Editing a nanobody against a molybdopterin synthase subunit

The target is the molybdopterin synthase sulfur carrier subunit from Pseudomonadota.

Target sequence: MTITVKFFASLREQVGKSEVQIESSDSLTVEQVWTKVCDNAPLPVHILMAVNKEYSKPDVLVQAGDEVAFFPPVTGG

Starting nanobody, numbered sequentially rather than by an antibody scheme: DVQLVESGGGVVQPGGSLRLSCVASGYDISYSDVGWYRQAPGKEREKVAHIALFGPTYYADSAKGRFTISRDESKNTVYLQMNSLRPEDTAAYYCRAEFLEDGKAYWGQGTLVTVSS

In silico complex, binder last:
């Protein structure tokens, strides 16, 4: 079972992928998910995140079956 | 190709109801900000309802209590349920979605609503 990780807008180009699957038997924080996918790079302060299509924060726990999204701030649309 | 297609317009009597649909293709409506707009002849286009990315809904004063916007992620569709319709609701109705995928806004073709006795 996997955690699905998605990247949107310009972040897709920065990361080099739009979607990644992470296998984990343990819960990870959203920040740990970022670190695992982005080669230990720190989570940028301006980047927003969502878990299961709800806004989230770096310290929230996720597990296999969850969907995590990272995206830059959306300017008034 | 990204497309929004509205449907559900028609002719109804005052006090009637209609449900408009806005079906997205190409992008996931779950990761979008969607609004319903209308334009009557001789009037400016106005927003009547809005469902924000991941969240809350907003309504114009003219629509509050009568219209409900909702999202059905499994069908990639946003609805506008319109109740207690009045002749002044007669207009072309358009959906507009801004998708996280590319940060751009898209408009549907519109669907006509006519409320007359």
């Amino acid at each position: 079972m996997t955690i699905t990780v998605k990247f949107f807008a310009s972040l897709r180009e920065q990361v080099g992928k739009s979607e990644v699957q992470i296998e984990s038997s343990d819960s990870l924080t959203v920040e740990q998910v970022w670190t695992k996918v982005c080669d230990n790079a720190p989570l940028p302060v301006h980047i927003l995140m969502a878990v299961n299509k709800e806004y989230s924060k770096p310290d929230v726990l996720v597990q296999a079956g969850d969907e995590v999204a990272f995206f830059p701030p959306v300017t008034g649309g | 190709d990204v497309q929004l297609v509205e449907s559900g317009g028609g002719v109804v009597q005052p006090g009637g109801s209609l449900r408009l649909s806005c079906v997205a293709s190409g992008y996931d409506i779950s990761y979008s900000d969607v609004g319903w707009y209308r334009q009557a002849p001789g009037k400016e286009r106005e927003k009547v309802a809005h469902i924000a990315l991941f969240g809350p809904t907003y309504y114009a004063d003219s629509a509050k209590g009568r219209f409900t916007i909702s999202r059905d992620e499994s069908k990639n569709t946003v609805y506008l349920q319109m109740n207690s319709l009045r002749p002044e609701d007669t207009a072309a109705y358009y959906c507009r979605a801004e998708f996280l995928e590319d940060g751009k806004a898209y408009w549907g073709q519109g669907t006509l609503v006519t409320v007359s006795s």

All structures and binding effects here are inferred by computation, and none has been measured.

The first variant changes Leu100 to Trp in the nanobody's CDR3, where the leucine rests against target Phe8 and Phe71. For this variant, the interface is predicted to bind far worse, and no reliable bound arrangement emerges. The indole is probably too bulky for the space beside those rings. The starting design remains the incumbent, meaning the best design so far.

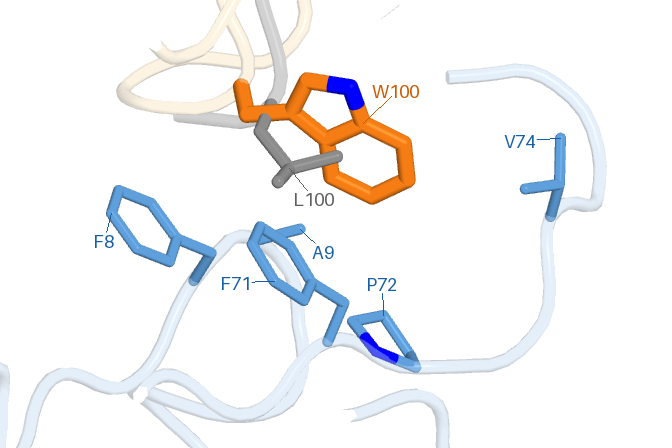
Leu100 to Trp, with the old side chain gray, the new one orange, and target residues including Phe8 and Phe71 blue. Dashes in these pictures mark polar contacts in a single prediction; the description keeps to bonds found in a majority of the models.

Next, Leu53 to His in CDR2 comes with Glu98 to Tyr in CDR3. The leucine grazes target Tyr55 and Phe71, and the glutamate grazes target Val74 and Thr75. On this prediction, the pair would make binding weaker. His53 packs and hydrogen bonds with target Tyr55, Tyr98 meets target Val74 and Gly76, and binder Arg96 reaches target Gly77. However, binder Leu100 loses target Phe71, a hydrophobic contact that may be worth more than those gains.

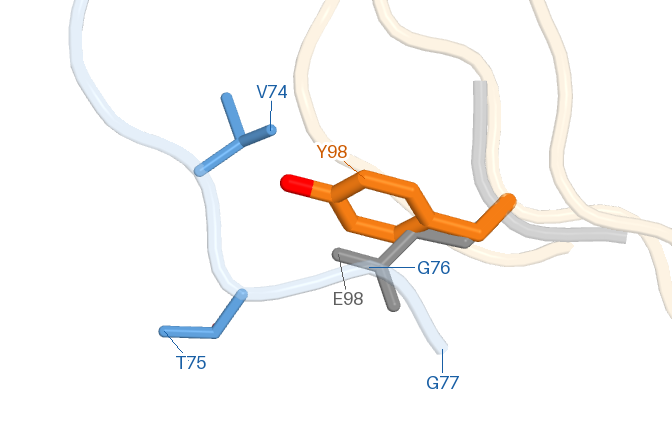
Glu98 to Tyr beside target Val74 through Gly77.

Another variant combines Asp28 to Glu and Tyr31 to Thr in CDR1 with Leu100 to Phe. Asp28 has no steady partner, Leu100 touches the two target phenylalanines, and Tyr31 lies against target Phe8, Lys53, Glu67 and Ala69, hydrogen bonding to Glu67. Relative to the incumbent, this is expected to bind far worse. It has no dependable placement. Losing the tyrosine ring and crowding position 100 are both plausible causes.

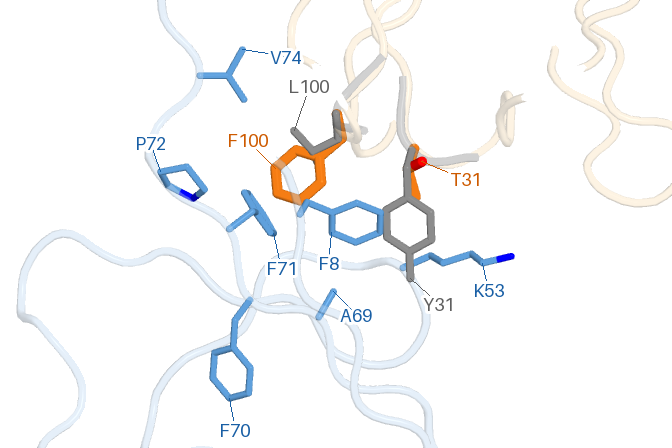
Leu100 to Phe and Tyr31 to Thr, overlaid on the earlier pose near target Phe8, Lys53 and Phe71.

Ser30 to Asp, Tyr31 to Val and Leu100 to Lys replace a serine that hydrogen bonds to target Lys53 and two side chains that touch target Phe8. The modelled interface binds far worse, with no clear docking position. Valine covers much less surface than tyrosine, and lysine brings charge to a greasy patch, though the effects cannot be separated.

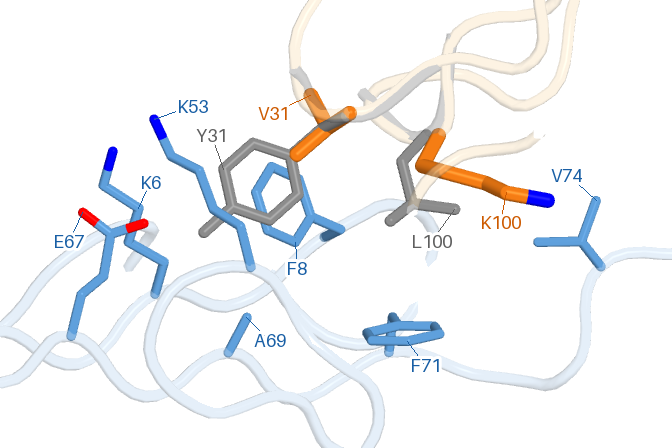
Tyr31 to Val and Leu100 to Lys, superimposed on the earlier pose by target Phe8, Glu67 and Phe71.

Phe54 to Tyr adds a hydroxyl to the CDR2 ring that sits among target Ala50, Lys53, Glu54, Tyr55 and Phe71. On this prediction, the edit would make binding much weaker, and the complex cannot be placed with confidence. The site is probably snug, leaving the hydroxyl without room or without a hydrogen bond partner.

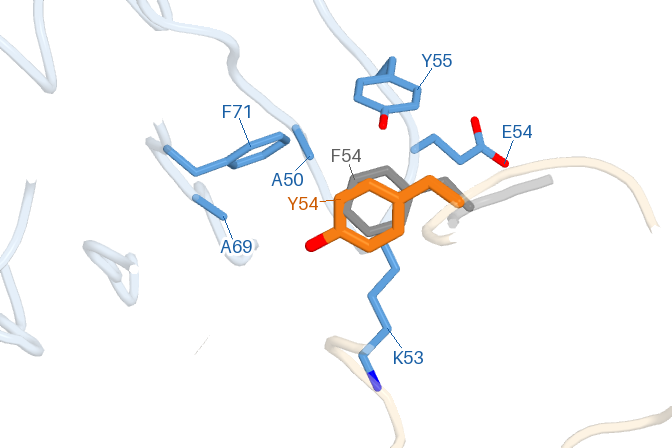
Phe54 to Tyr among target Ala50, Lys53, Tyr55 and Phe71.

Ser30 to Gln, Tyr31 to Asn and Phe54 to Val together alter side chains that all touch target Lys53. Compared with the incumbent, the computed result is far worse binding, with no trustworthy geometry to inspect. Removing both aromatic rings probably strips out much of the packing surface.

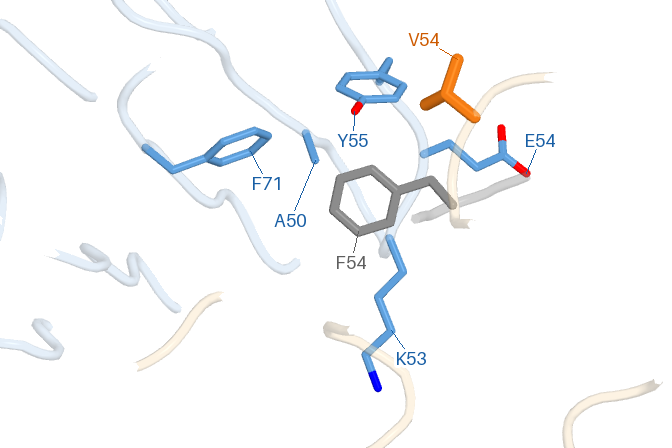
Phe54 to Val, laid onto the earlier pose near target Ala50, Tyr55 and Phe71.

Glu101 to Tyr changes a CDR3 residue whose only contact is target Phe8. For this variant, the interface is predicted to bind better, and it becomes the incumbent. Tyr101 lies against target Phe8 and Arg12, forms a backbone-to-backbone hydrogen bond with target Ala9, and bonds to Arg12 through both backbone and side chain. Tyrosine plausibly suits the spot because it offers a flat face for packing and a polar tip for the arginine.

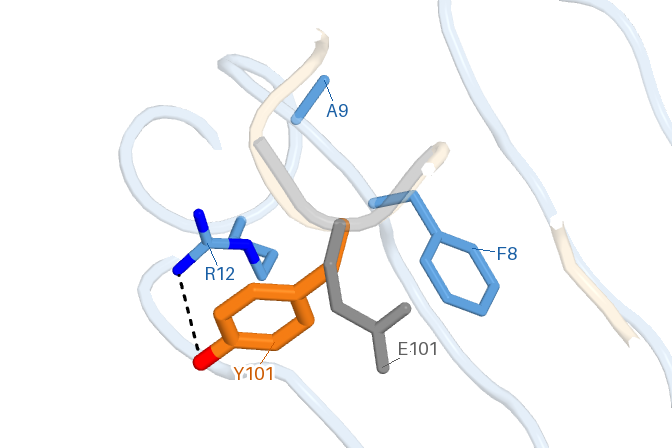
Glu101 to Tyr with target Phe8, Ala9 and Arg12.

On that background, Leu53 to Ile alters a marginal contact with target Tyr55 and Phe71, while Tyr101 to Phe removes the hydroxyl beside target Arg12. The prediction is that binding would be weaker. Ile53 only brushes Tyr55, and Phe101 keeps the packing and backbone bonds but lacks the side-chain bond to Arg12. That loss is a likely cause, although the isoleucine may contribute.

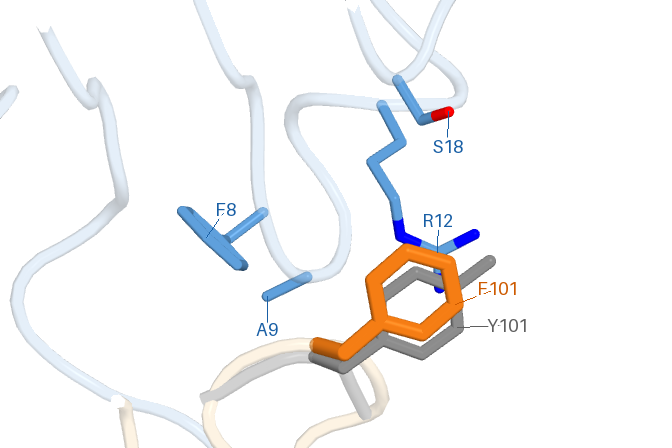
Tyr101 to Phe near target Phe8, Ala9 and Arg12.

Tyr31 to Phe removes the hydroxyl that bonds to target Glu67, and Leu100 to Lys replaces a residue that touches target Phe8 and Phe71 and now shares a backbone bond with target Ala9. Relative to the incumbent, the pair is expected to bind far worse. No convincing complex results. Either the missing hydroxyl or a buried charge could be responsible.

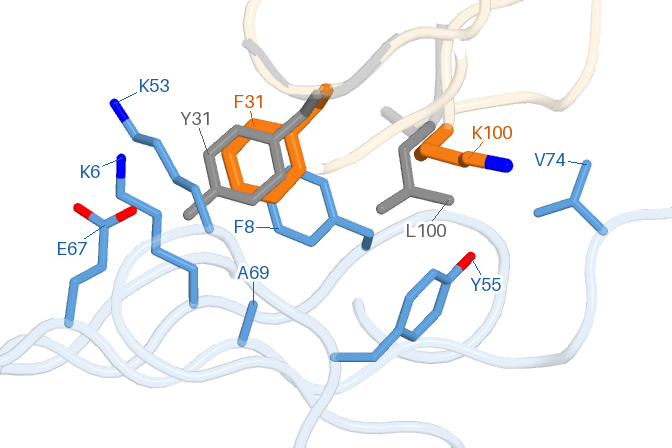
Tyr31 to Phe and Leu100 to Lys, overlaid on the earlier pose near target Phe8, Glu67 and Val74.

Ser30 to Gly, Tyr31 to Phe and Tyr101 to Leu each remove a hydroxyl, bonded respectively to target Lys53, Glu67 and Arg12. This variant's interface is computed to bind far worse, and its position on the target is uncertain. Giving up those polar links together, along with the ring at 101, may be too costly.

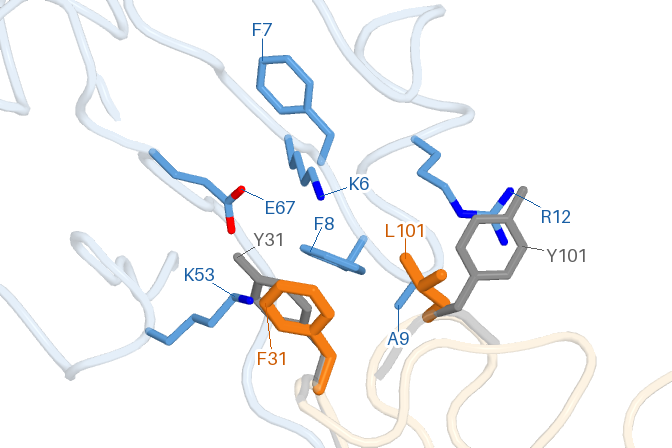
Tyr31 to Phe and Tyr101 to Leu, set on the earlier pose by target Phe8, Arg12 and Glu67.

Glu98 to Tyr now comes with Gly103 to Met, both in CDR3. In the incumbent, Glu98 hydrogen bonds to the backbone of target Gly77, and Gly103 has no consistent contact. On this prediction, the edits would make binding stronger, and both are carried forward. Tyr98 lies along target Val74, Gly76 and Gly77, while Met103 reaches target Ala9, Pro72 and Val74. Together they probably bury more nonpolar surface around the target's C-terminal tail, but neither can take sole credit.

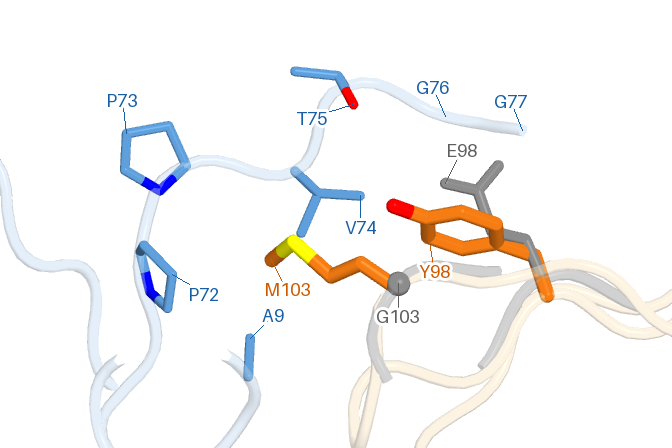
Glu98 to Tyr and Gly103 to Met with target Ala9 and Pro72 through Gly77.

Ser30 to Asp, Tyr31 to Arg and Tyr98 to Asp put charges where neutral residues touch target Lys53, the patch around target Phe8, and the tail. Against the new incumbent, this is predicted to bind far worse, without a settled binding mode. The charged side chains presumably cannot replace the packing of the two rings.

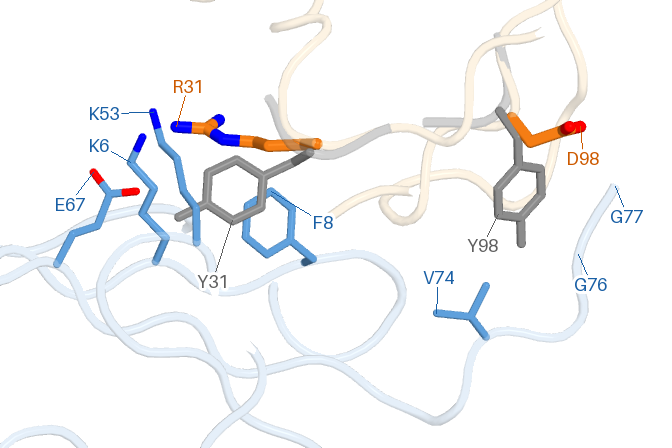
Tyr31 to Arg and Tyr98 to Asp, overlaid on the earlier pose near target Phe8, Glu67 and Val74.

Tyr31 to Glu, on its own, replaces the ring that spans target Phe8, Lys53, Glu67 and Ala69. The modelled interface binds far worse and has no reliable structure, so one edit here is enough to do serious damage. Glutamate might attract Lys53, but it gives up aromatic packing and probably repels Glu67.

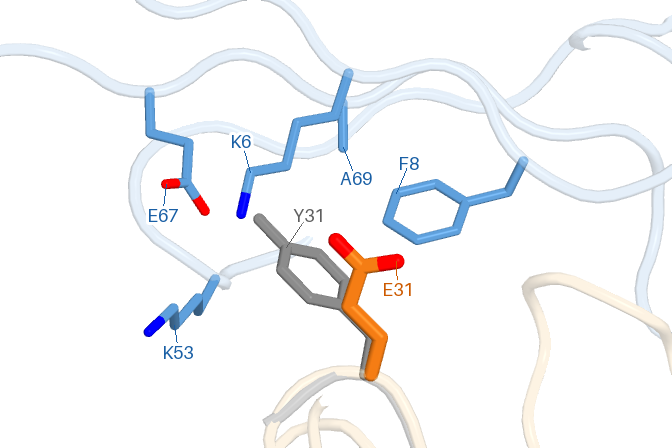
Tyr31 to Glu, laid onto the earlier pose among target Phe8, Lys53, Glu67 and Ala69.

Leu53 to His is next paired with Tyr101 to Glu. The leucine now skims target Tyr55 and Val74, and the tyrosine engages target Phe8, Ala9 and Arg12. By this prediction, binding would be much weaker. His53 packs and hydrogen bonds with Tyr55, while Glu101 keeps Phe8 and the backbone bonds but loses the side-chain hold on Arg12. Elsewhere, binder Tyr98 loses target Val74, and binder Leu100 trades target Phe71 for Val74, suggesting that CDR3 sits less well.

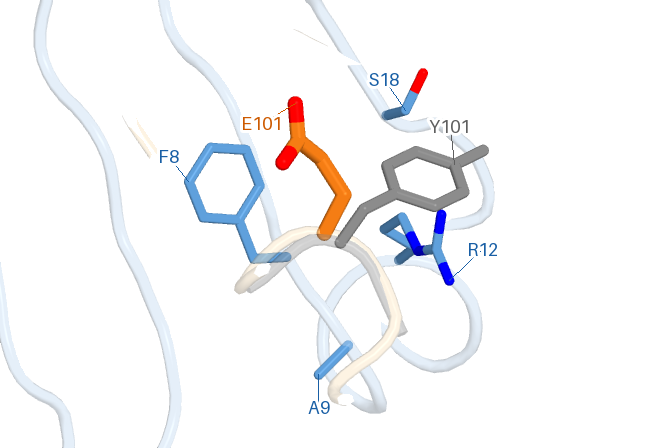
Tyr101 to Glu beside target Phe8, Ala9 and Arg12.

Tyr101 to Glu then comes with Lys104 to Arg, changing the ring against target Phe8 and Arg12 and a CDR3 lysine with no regular partner. Relative to the incumbent, the pair is expected to bind worse. Glu101 keeps the backbone bonds and makes a salt bridge to Arg12, but no longer packs against it or Phe8. Arg104 finds no lasting contact, so the lost packing is the likelier cause.

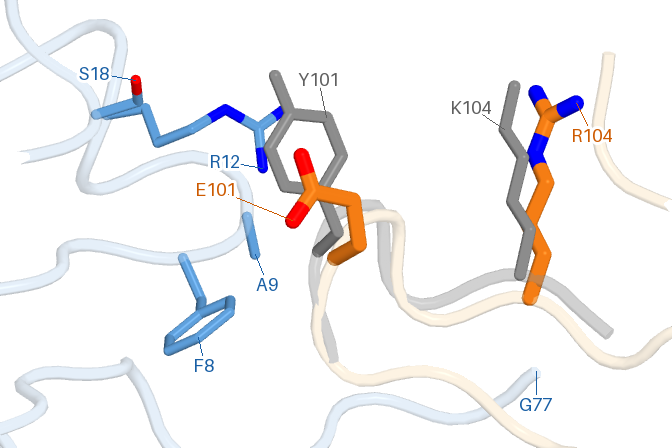
Tyr101 to Glu and Lys104 to Arg with target Phe8, Arg12 and Gly77.

Tyr101 to Glu alone replaces the same partner of target Phe8, Ala9 and Arg12. For this variant, the interface is predicted to bind worse. The backbone bonds and salt bridge appear again, and framework Glu73 of the binder gains packing against target Lys53. In this background, an ion pair apparently does not repay the loss of the ring.

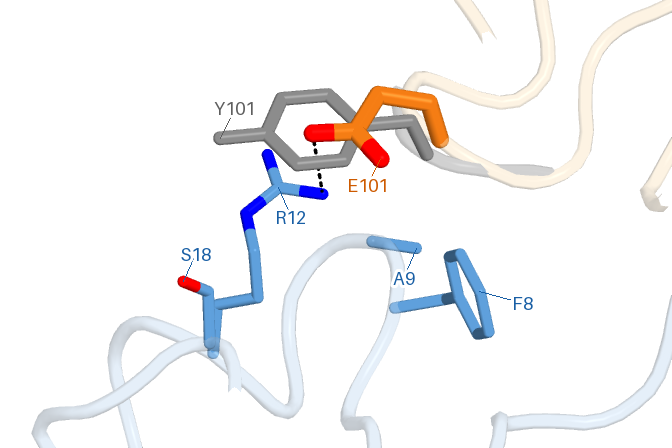
Tyr101 to Glu near target Phe8, Ala9, Arg12 and Ser18.

Tyr31 to Lys and Tyr101 to Leu replace both tyrosines on target Phe8, which also bond to target Glu67 and Arg12 respectively. On this prediction, binding would be far weaker, and no credible docking is found. Lysine could in principle pair with Glu67, but it probably cannot stand in for a broad aromatic face.

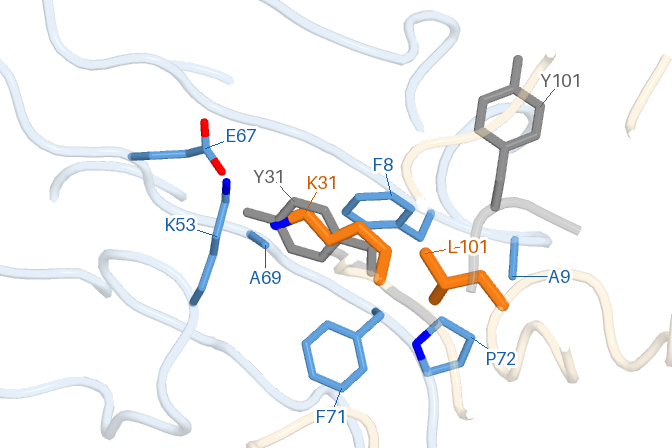
Tyr101 to Leu and Tyr31 to Lys, superimposed on the earlier pose near target Phe8, Ala9 and Glu67.

Ser30 to Gly, Leu53 to His and Tyr101 to Glu change the serine bonded to target Lys53, the leucine near target Tyr55, and the tyrosine on target Phe8 and Arg12. Relative to the incumbent, this is predicted to bind better, and all three edits are kept. His53 packs and hydrogen bonds with Tyr55, and Glu101 retains Phe8 and the backbone bonds. Gly30 hardly reaches Lys53, but binder Asp28 now forms a salt bridge to that lysine, despite coming near the like charge of target Glu67, and binder Glu73 packs against it too.

The same edits without Gly30 were computed to be far worse, so the glycine makes the difference in this combination. It may let CDR1 adjust and bring Asp28 into reach, though its effect alone is untested.

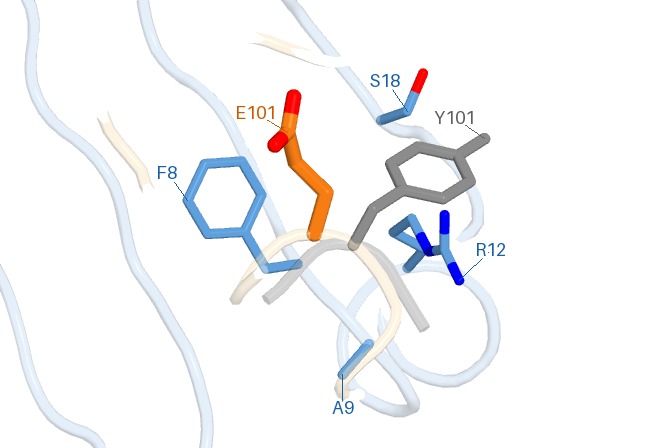
Tyr101 to Glu shown with target Phe8, Ala9 and Arg12.

Tyr31 to Val and Leu100 to Ile replace the ring by target Phe8 and Glu67 and a leucine that now touches target Phe8, Phe71 and Val74. The resulting interface is computed to bind far worse, with no well-defined complex, so the incumbent stands. Valine probably leaves a gap, and isoleucine's different branching may add to the trouble.

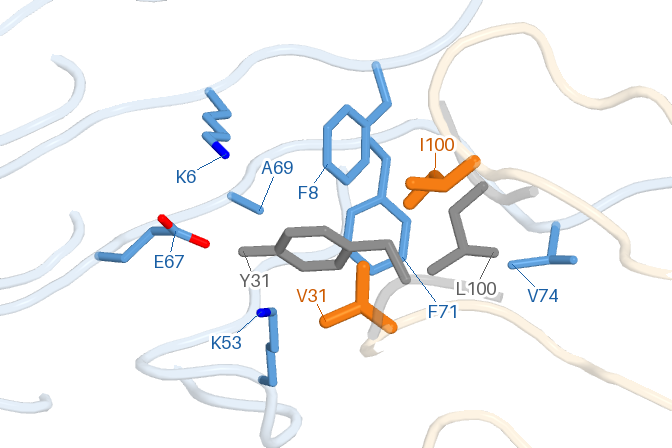
Tyr31 to Val and Leu100 to Ile, overlaid on the earlier pose near target Phe8, Glu67 and Phe71.

The best design overall carries Ser30 to Gly, Leu53 to His, Glu98 to Tyr and Gly103 to Met, with position 101 back at its original glutamate. It is predicted to bind far better than the start, through a confidently modelled interface.

Final sequence: DVQLVESGGGVVQPGGSLRLSCVASGYDIGYSDVGWYRQAPGKEREKVAHIAHFGPTYYADSAKGRFTISRDESKNTVYLQMNSLRPEDTAAYYCRAYFLEDMKAYWGQGTLVTVSS

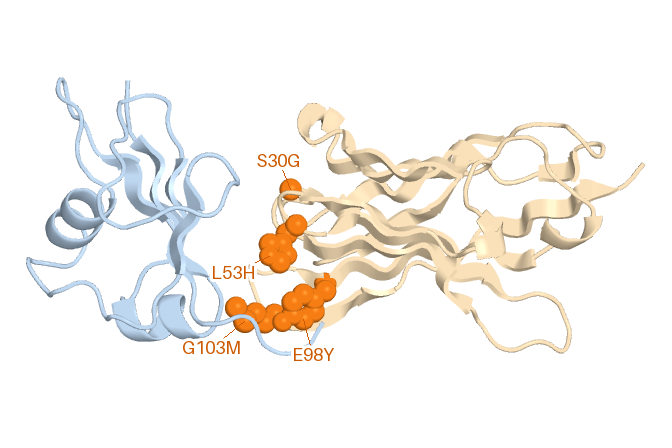
The whole final complex, with the target pale blue, the binder pale orange, and side chains that differ from the start as orange spheres.

For this target, the predictions favor a binder built around Tyr31, Phe54 and Leu100, which cover target Phe8, Phe71 and their neighbors. That means a ring able to hydrogen bond to target Glu67 at 31, a plain phenyl ring at 54, and a medium aliphatic side chain at 100. Every variant touching these positions fares far worse, although only Glu31, Tyr54 and Trp100 are tested singly.

Around that core, the predictions favor Tyr98 with Met103 against the target's tail, and acidic binder residues at 28 and 73 near target Lys53. Binder position 101 should keep its backbone bonds to target Ala9 and Arg12. Tyrosine does better than glutamate there alongside Ser30 and Leu53, while glutamate works alongside Gly30 and a His53 bonded to target Tyr55, so those choices should be judged as a set. The changes to avoid are shrinking or charging the core, adding bulk at 54 or 100, and gaining peripheral contacts at the cost of Leu100's hold on target Phe71.